The target was a major facilitator superfamily domain-containing protein from Elsinoaceae.

Target sequence: MPSLVQNALLLESLGNILGGLSFLLTPRLTLSLLVRDPSALNPLSLTLWQMLGGITLALTVPLLAAYSDTPTGEAQRRSAYVTLGMGEGVIVPLLLAGWVKGSSPFGEGMVFGGSAVLAGAAAWRVWCLVVRPEVMAVDGGRKGQ

Starting minibinder: MIILLVILVIKVFLAYQQYVLLFDVLKDEIEEEKLEEKEEGLPEEEREKKKRERRKKREKKRDKKVFKMHIIQIIFLIIMIKIVFKLN

Structure prediction before any mutation:
């Protein structure tokens, strides 16, 4: 039976695959939905967005490896959650600071909606790592104690 | 769109570190498979004891490596924040 974290890893991986492909294959469409002024998009912005799609797909591979129900898979999932949580913890303040200073190219929906999603993901990761660390564990590594 | 570049750089660095761990995990799994093959002729109790001992040793080594990796992550992210404040 997959654990709660294993199901979350699959859901996140699926979201990363769909999101990453959409950024790569339809960058103008997806980025246009998030920025304040879609007519200001240029080839550099679209290329950066596509590269973000590519790196999101690349990150999916360690996440799928973290699904493994082995002690080494357990190490991968813990590290992935710490790493992703730290990234989210930095990106959220960057989005909000850009909005406060008036320098953000992103629309209100992206700034606040994106921040809420990322903060929620970070909170989920902290909850799994600190409050309920047993959900990260695999049974095979603890048997024979 | 400097914020896109900053986010990209952050994600690339963090992804790189996760891939380094992934390859370390894969290497350890291959080594474990070879050692278990060599130990097939041993009694079950002895096989499980050796397996547990190797697991504990690998976990301790990996915990140290992961701790250092996360310290580097913190330093990198602090530097990125400082760079963003200078550019803004």
């Amino acid at each position: 039976m997959p654990s709660l974290v294993q199901n979350a890893l699959l859901l996140e991986s699926l979201g990363n695959i769909l999101g990453g492909l959409s950024f790569l294959l339809t960058p103008r469409l997806t980025l246009s939905l998030l920025v304040r002024d879609p007519s200001a998009l240029n080839p550099l912005s679209l290329t950066l967005w596509q590269m973000l799609g590519g790196i999101t797909l690349a990150l999916t591979v360690p996440l799928l490896a973290a699904y493994s129900d082995t002690p080494t898979g357990e190490a991968q999932r813990r590290s992935a959650y710490v790493t992703l949580g730290m990234g989210e913890g930095v990106i959220v303040p960057l989005l909000l600071a850009g909005w406060v200073k008036g320098s953000s190219p992103f629309g209100e929906g992206m700034v606040f909606g994106g921040s809420a999603v990322l903060a929620g993901a970070a909170a989920w990761r902290v909850w799994c790592l600190v409050v309920r660390p047993e959900v990260m564990a695999v049974d095979g590594g603890r048997k024979g104690q | 769109m400097i914020i896109l570049l900053v986010i990209l750089v952050i994600k690339v660095f963090l992804a790189y570190q996760q891939y380094v761990l992934l390859f370390d995990v894969l290497k350890d799994e291959i080594e474990e498979e070879k050692l278990e093959e060599k130990e097939e002729g041993l009694p079950e109790e002895e096989r499980e004891k050796k397996k547990r001992e190797r697991r504990k040793k690998r976990e301790k080594k990996r915990d140290k490596k992961v701790f250092k990796m996360h310290i580097i992550q913190i330093i990198f992210l602090i530097i990125m924040i400082k760079i963003v404040f200078k550019l803004n």

All structures were modeled, and the effects on binding are computed estimates that have not been tested experimentally.

The first step put arginine in place of the binder's Leu4, glutamate in place of Gln18 and glutamine in place of Ile81, for a large predicted loss. No reliable pose emerged. Leu4 had rested on the target's Leu48, Trp49 and Phe106, and Ile81 on its Val90, while Gln18 had hydrogen-bonded to its Gln76, Ser79, Thr83 and Ala80 backbone. Polar groups may have suited the hydrophobic sites poorly, and glutamate lacks glutamine's donor amide. The starting design remained the baseline.

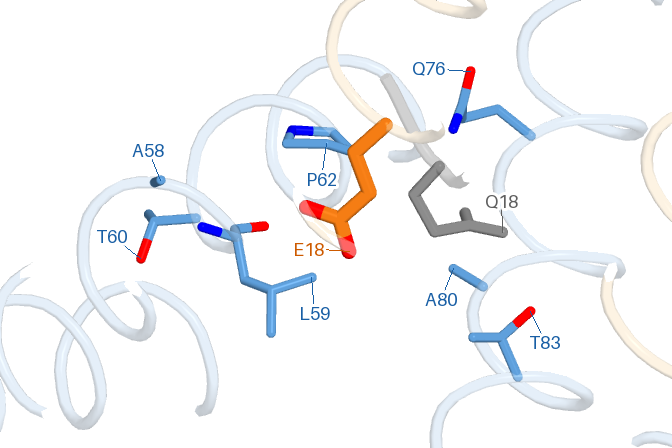
Glutamate (new, orange) in place of Gln18 (old, gray), overlaid on the earlier pose, with target residues including Gln76, Ala80 and Thr83 in blue. These views use one predicted model apiece and draw its polar contacts as dashes; the discussion ignores those that don't recur across predictions.

Threonine in place of Glu29, tyrosine in place of Gln73 and threonine in place of Ile74 were together predicted to impair binding. Thr29 kept a hydrogen bond to the target's Thr72. Tyr73, however, traded a bond to target Thr83 for packing on target Met86, which the smaller Thr74 no longer reached steadily. Either change on the binder's second helix could have contributed.

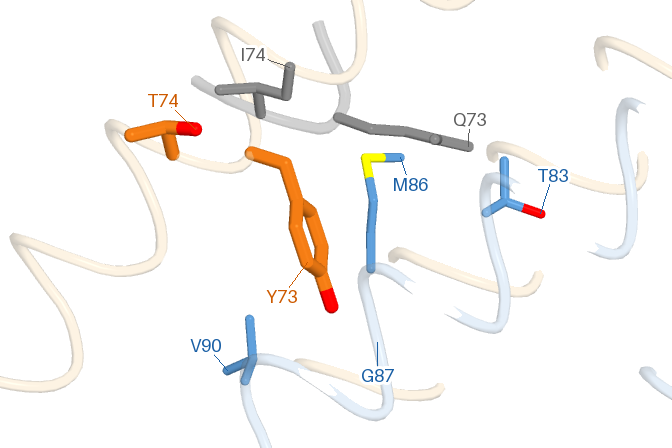
Tyrosine in place of Gln73 and threonine in place of Ile74, with target Thr83, Met86 and Val90.

Tyrosine in place of Val84, near the binder's C-terminus, gave a predicted gain. Like valine, it packed against the target's Leu94, but it also hydrogen-bonded to that residue's backbone. Nearby, binder Phe85 gained contact with target Leu94 and Ala97, and binder Asn88 bonded to target Ser103. A ring bearing a hydroxyl apparently secured this end of the helix. The variant became the baseline.

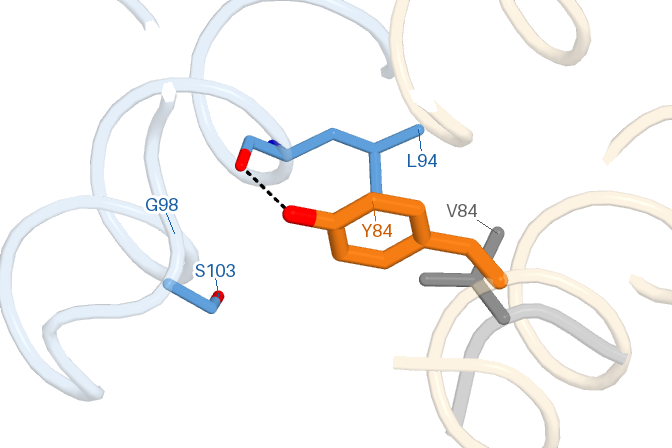
Tyrosine in place of Val84, with target Leu94, Gly98 and Ser103.

With leucine in place of Phe13 on the first helix, the binder was predicted to bind much worse. Neither side chain touched the target consistently, so direct contacts did not explain the result. Binder Gln18 lost several hydrogen bonds, including that to target Ser79, suggesting an indirect effect on how the helix sat.

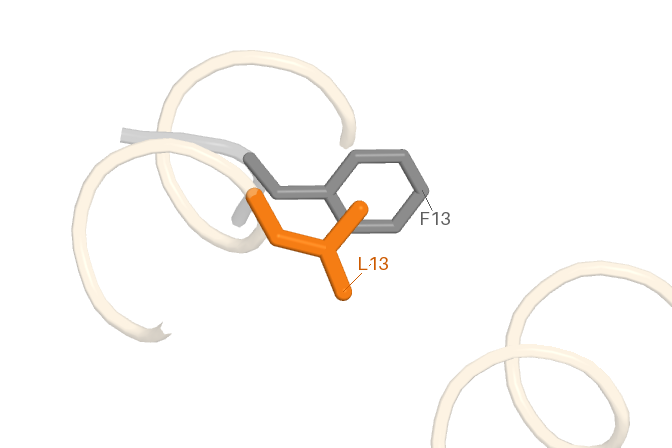
Leucine in place of Phe13, with no target residue close enough to draw.

Asparagine in place of Gln18 was inferior by the score. Glutamine had packed among the target's Leu59, Pro62, Ala80 and Thr83 within a network of hydrogen bonds. Asparagine, one methylene shorter, retained only the Pro62 contact. The amide alone therefore seemed insufficient without the length to reach its partners.

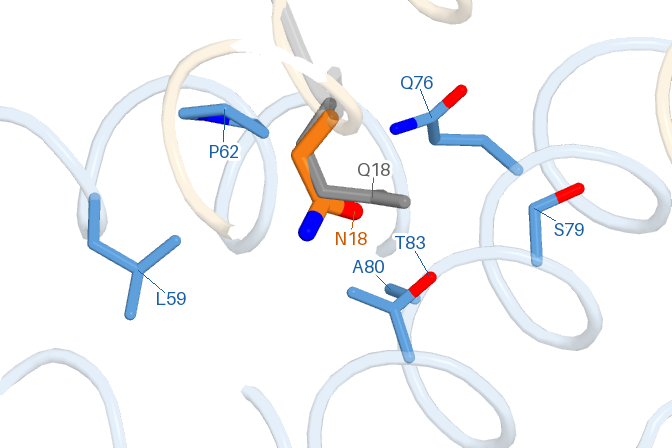
Asparagine in place of Gln18, with target Pro62, Gln76, Ser79 and Thr83.

A large predicted loss followed from leucine in place of His70. On the second helix, histidine had lain against the target's Ser79, Val82 and Met86, whereas leucine reached only Met86. Binder Gln18 also lost its bond to target Ser79. The flat, polar ring probably fitted this partly polar surface better than a branched hydrocarbon.

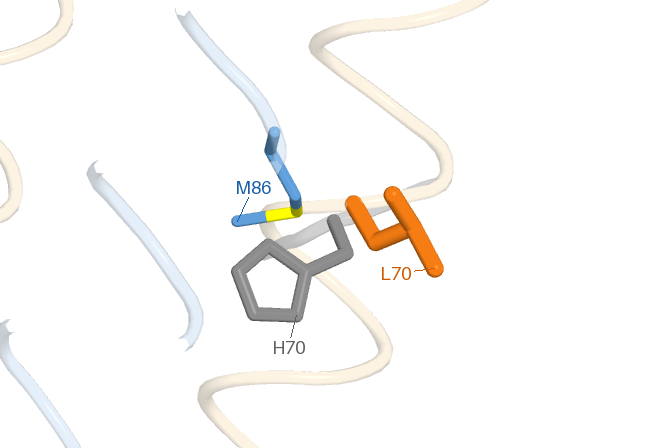
Leucine in place of His70, with target Met86 and the old binder overlaid on the new pose.

The next step, with alanine in place of Leu4, glutamine in place of Glu29 and tyrosine in place of Leu77, was predicted to impair binding. Ala4 kept the target's Leu48 but lost its Trp49 and Phe106, and Gln29 preserved the bond to its Thr72. Tyr77 added a hydrogen bond to the backbone of target Gly87, although binder Ile74 lost contact with target Met86. The new bond may not have offset the lost packing.

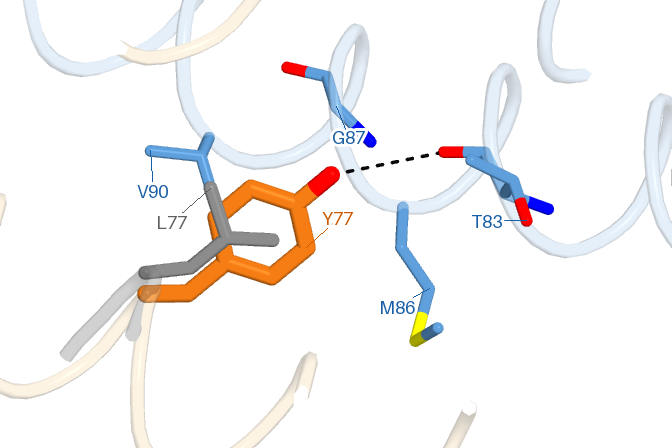
Tyrosine in place of Leu77, with target Met86, Gly87 and Val90.

Glutamate in place of Leu35 left predicted binding about the same, and the baseline was retained. Neither residue made a steady target contact, which probably explained why this first-helix position tolerated a charge.

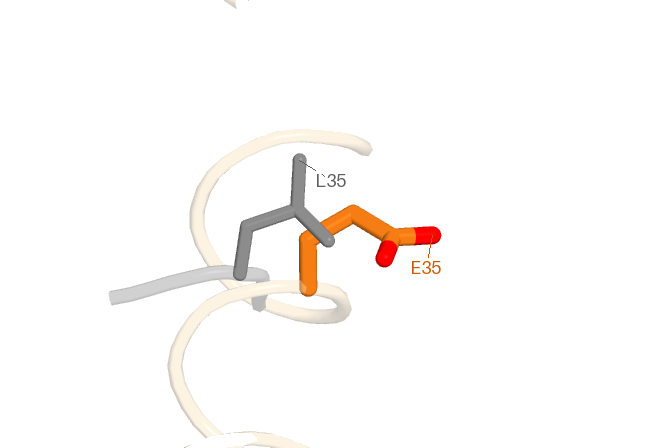
Glutamate in place of Leu35, with no target residue close enough to draw.

Isoleucine in place of Leu5 was level with the baseline by the score and was not adopted. Both isomers packed on the target's Leu48, so this contact appeared indifferent to where the side chain branched.

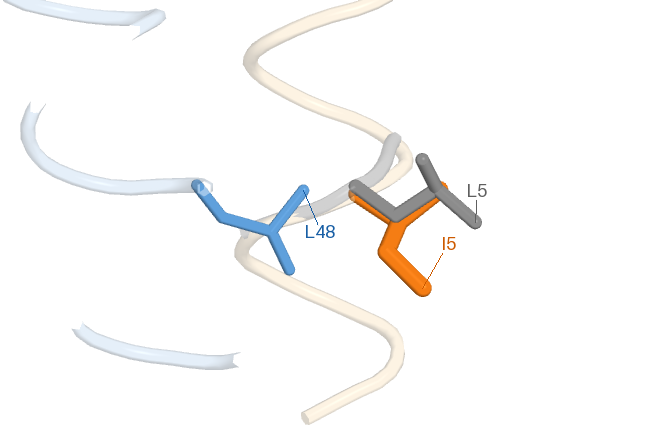
Isoleucine in place of Leu5, with target Leu48.

A variant with glutamine in place of Val6, glycine in place of Leu8 and leucine in place of Gln73 was predicted to bind far worse. Gln6 made firmer contact with the target's Leu94, but Gly8 gave up leucine's packing on its Met51 and Leu52 and may have weakened the helix. Leu73 lay against target Met86 and Val90 and, like tyrosine earlier, forfeited the bond to target Thr83.

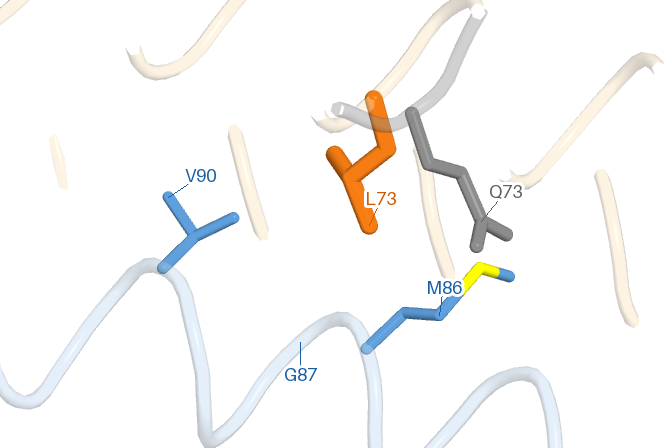
Leucine in place of Gln73, with target Met86 and Val90 and the old binder overlaid on the new pose.

Combining isoleucine in place of Ala15, histidine in place of Glu29 and methionine in place of Leu77 produced a predicted loss. Ile15 extended alanine's contact with the target's Ile55 to its Ala58 and Leu59. His29, however, lost the bond to target Thr72, and Met77 kept target Val90 but not Met86. Those losses, or crowding by the larger Ile15, could have been responsible.

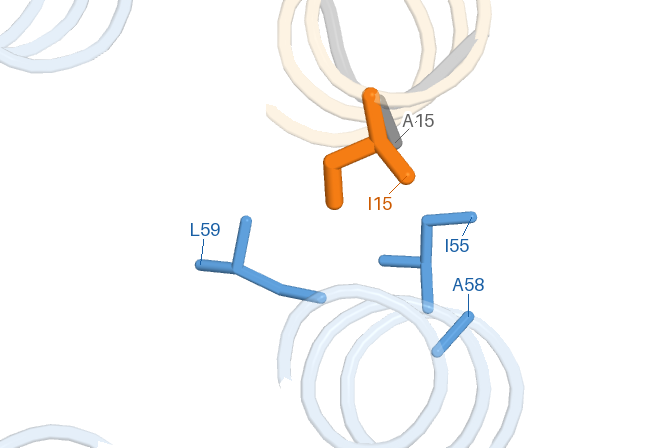
Isoleucine in place of Ala15, with target Ile55, Ala58 and Leu59.

Alanine in place of both Leu4 and Tyr19, with glutamate in place of Leu77, was far inferior by the score. The model could not place this binder with confidence. Tyr19 had covered the target's Ala58, Val61 and Pro62 and bonded to the Ala58 backbone. Removing that ring, trimming Leu4 and introducing a charge where Leu77 had met target Met86 and Val90 plausibly weakened several anchors at once.

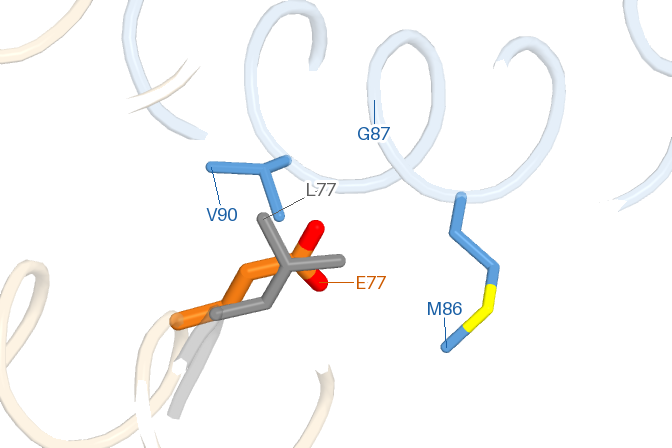
Glutamate in place of Leu77, with target Met86, Gly87 and Val90.

Isoleucine in place of Leu4, valine in place of Leu8 and isoleucine in place of Lys11 were predicted to impair binding severely. The pose was again uncertain. The leucines had packed around the target's Leu48, Trp49, Met51 and Leu52, and Lys11 had hydrogen-bonded to its Thr56. The new side chains were hydrophobic but all β-branched, which may have altered the fit or strained the first helix.

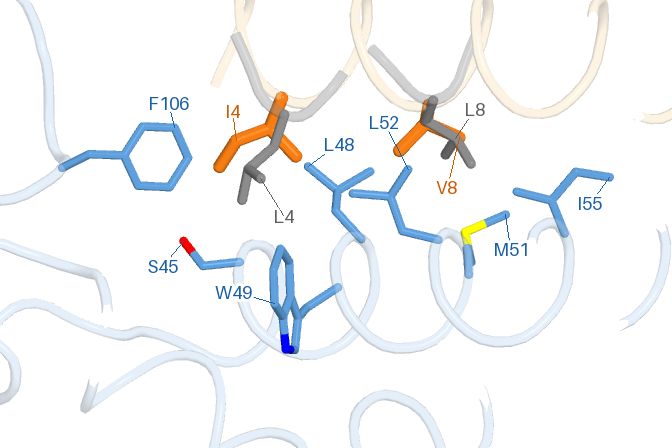
Isoleucine in place of Leu4 and valine in place of Leu8, overlaid on the earlier pose, with target Leu48, Trp49, Met51 and Leu52.

Valine in place of Leu4, glutamine in place of Arg62 and arginine in place of Phe85 made little difference to predicted binding and were not kept. Val4 held the target's Leu48 and Phe106 but lost its Trp49. Position 62 only grazed the target with either residue, and Arg85 gave up phenylalanine's packing on target Leu94 and Ala97. The lost contacts thus appeared dispensable in this combination.

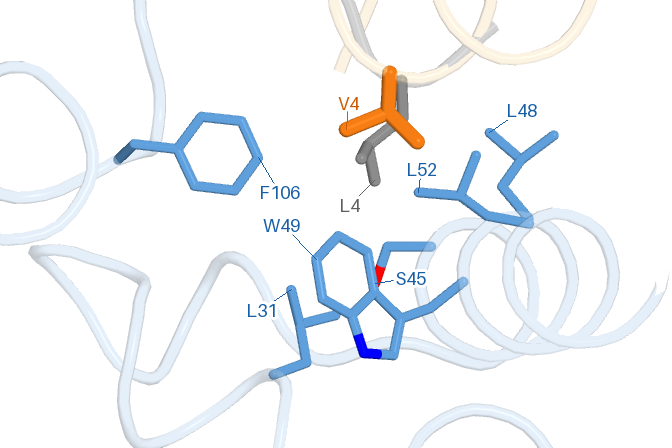
Valine in place of Leu4, with target Leu48, Trp49 and Phe106.

The binder carrying glutamine in place of Leu4, alanine in place of Arg55 and tryptophan in place of His70 showed a large predicted loss. Gln4 bonded to the backbone of the target's Ser45 but left its Trp49 and Phe106, and position 55 had no steady contact before or after. Trp70 kept target Val82 and Met86 but lost Ser79, while binder Gln73 lost its bond to target Thr83. The bulkier ring may have disturbed this polar region, though its effect was not isolated.

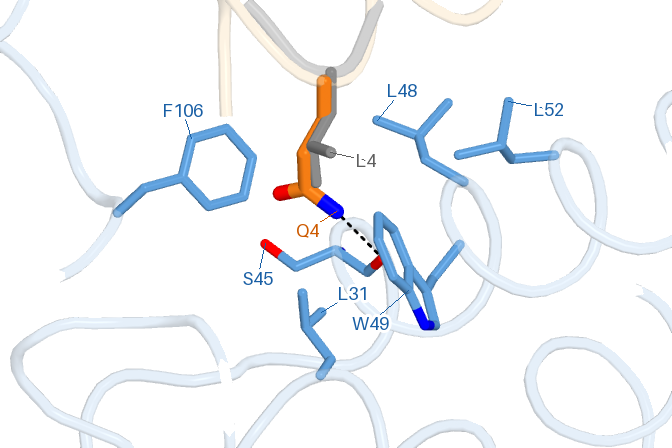
Glutamine in place of Leu4, with target Ser45, Leu48, Trp49 and Phe106.

Glutamine in place of both Leu14 and Arg55, with lysine in place of Phe67, was predicted to improve binding. Gln14 preserved leucine's packing on the target's Thr83 and added a hydrogen bond to its backbone. Binder His70 gained a bond to target Ser79, and binder Gln73 one to the Thr83 backbone, although binder Lys11 lost its bond to target Thr56. Positions 55 and 67 made no steady target contact. The richer polar network was a plausible cause, but no substitution could be credited alone, and all were carried into the new baseline.

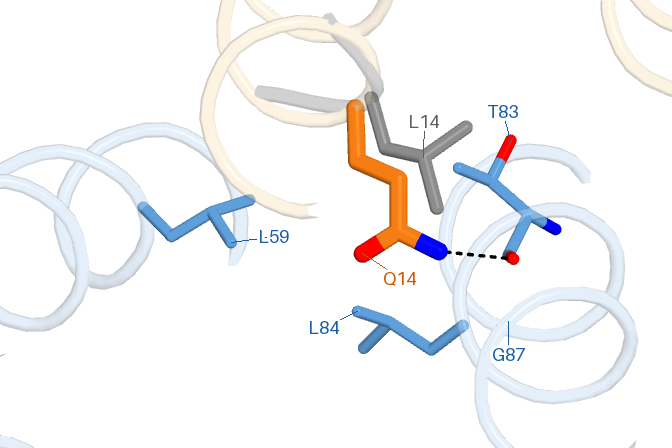
Glutamine in place of Leu14, with target Leu59, Thr83 and Gly87.

Phenylalanine in place of Met1 was predicted to bind much worse. Methionine had lain against the target's Ser45 and Pro105, whereas the ring turned to its Leu44 and Leu48, and binder Ile3 lost contact with target Leu94. The rigid side chain may have displaced the binder's N-terminus.

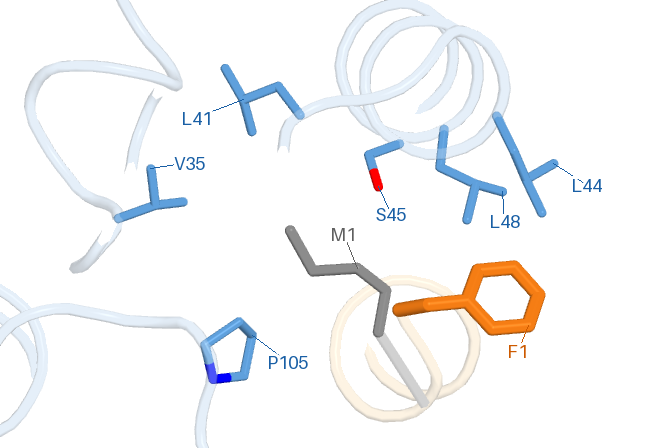
Phenylalanine in place of Met1, with target Leu44, Ser45, Leu48 and Pro105.

The best design overall carried Gln14, Gln55, Lys67 and Tyr84. It was far superior to the starting design by the score, and its interface was predicted with confidence.

Final sequence: MIILLVILVIKVFQAYQQYVLLFDVLKDEIEEEKLEEKEEGLPEEEREKKKRERQKKREKKRDKKVKKMHIIQIIFLIIMIKIYFKLN

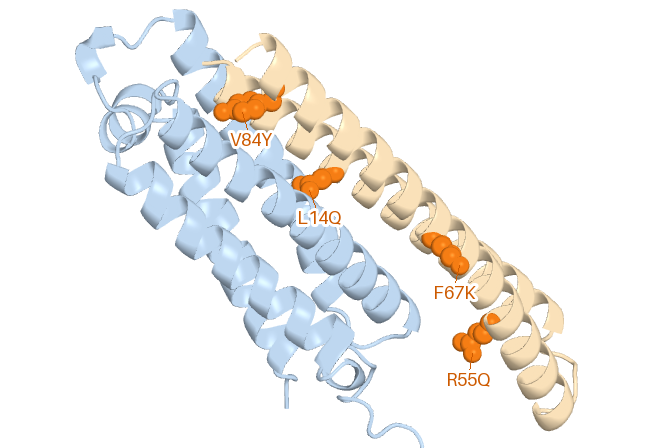
The final complex, with the target in pale blue, the binder in pale orange and the side chains that differ from the start as orange spheres.

The predictions favored a polar cluster flanked by hydrophobic packing. Around the target's Gln76, Ser79 and Thr83, they favored glutamine at binder position 18 and histidine at 70, with glutamines at 14 and 73 supported only by combined substitutions. Tyrosine at 84 supplied both packing and a backbone bond at target Leu94, and binder Tyr19 did likewise at target Ala58. Nonpolar side chains at binder positions 4 and 8 covered the target's Leu48 to Leu52, and those at 74, 77 and 81 covered its Met86 and Val90. The predictions argued against shortening Gln18, replacing His70 with leucine, putting phenylalanine at position 1, or exchanging Phe13 for leucine despite its lack of steady target contact. Less certainly, they disfavored charges or very small residues at the hydrophobic anchors.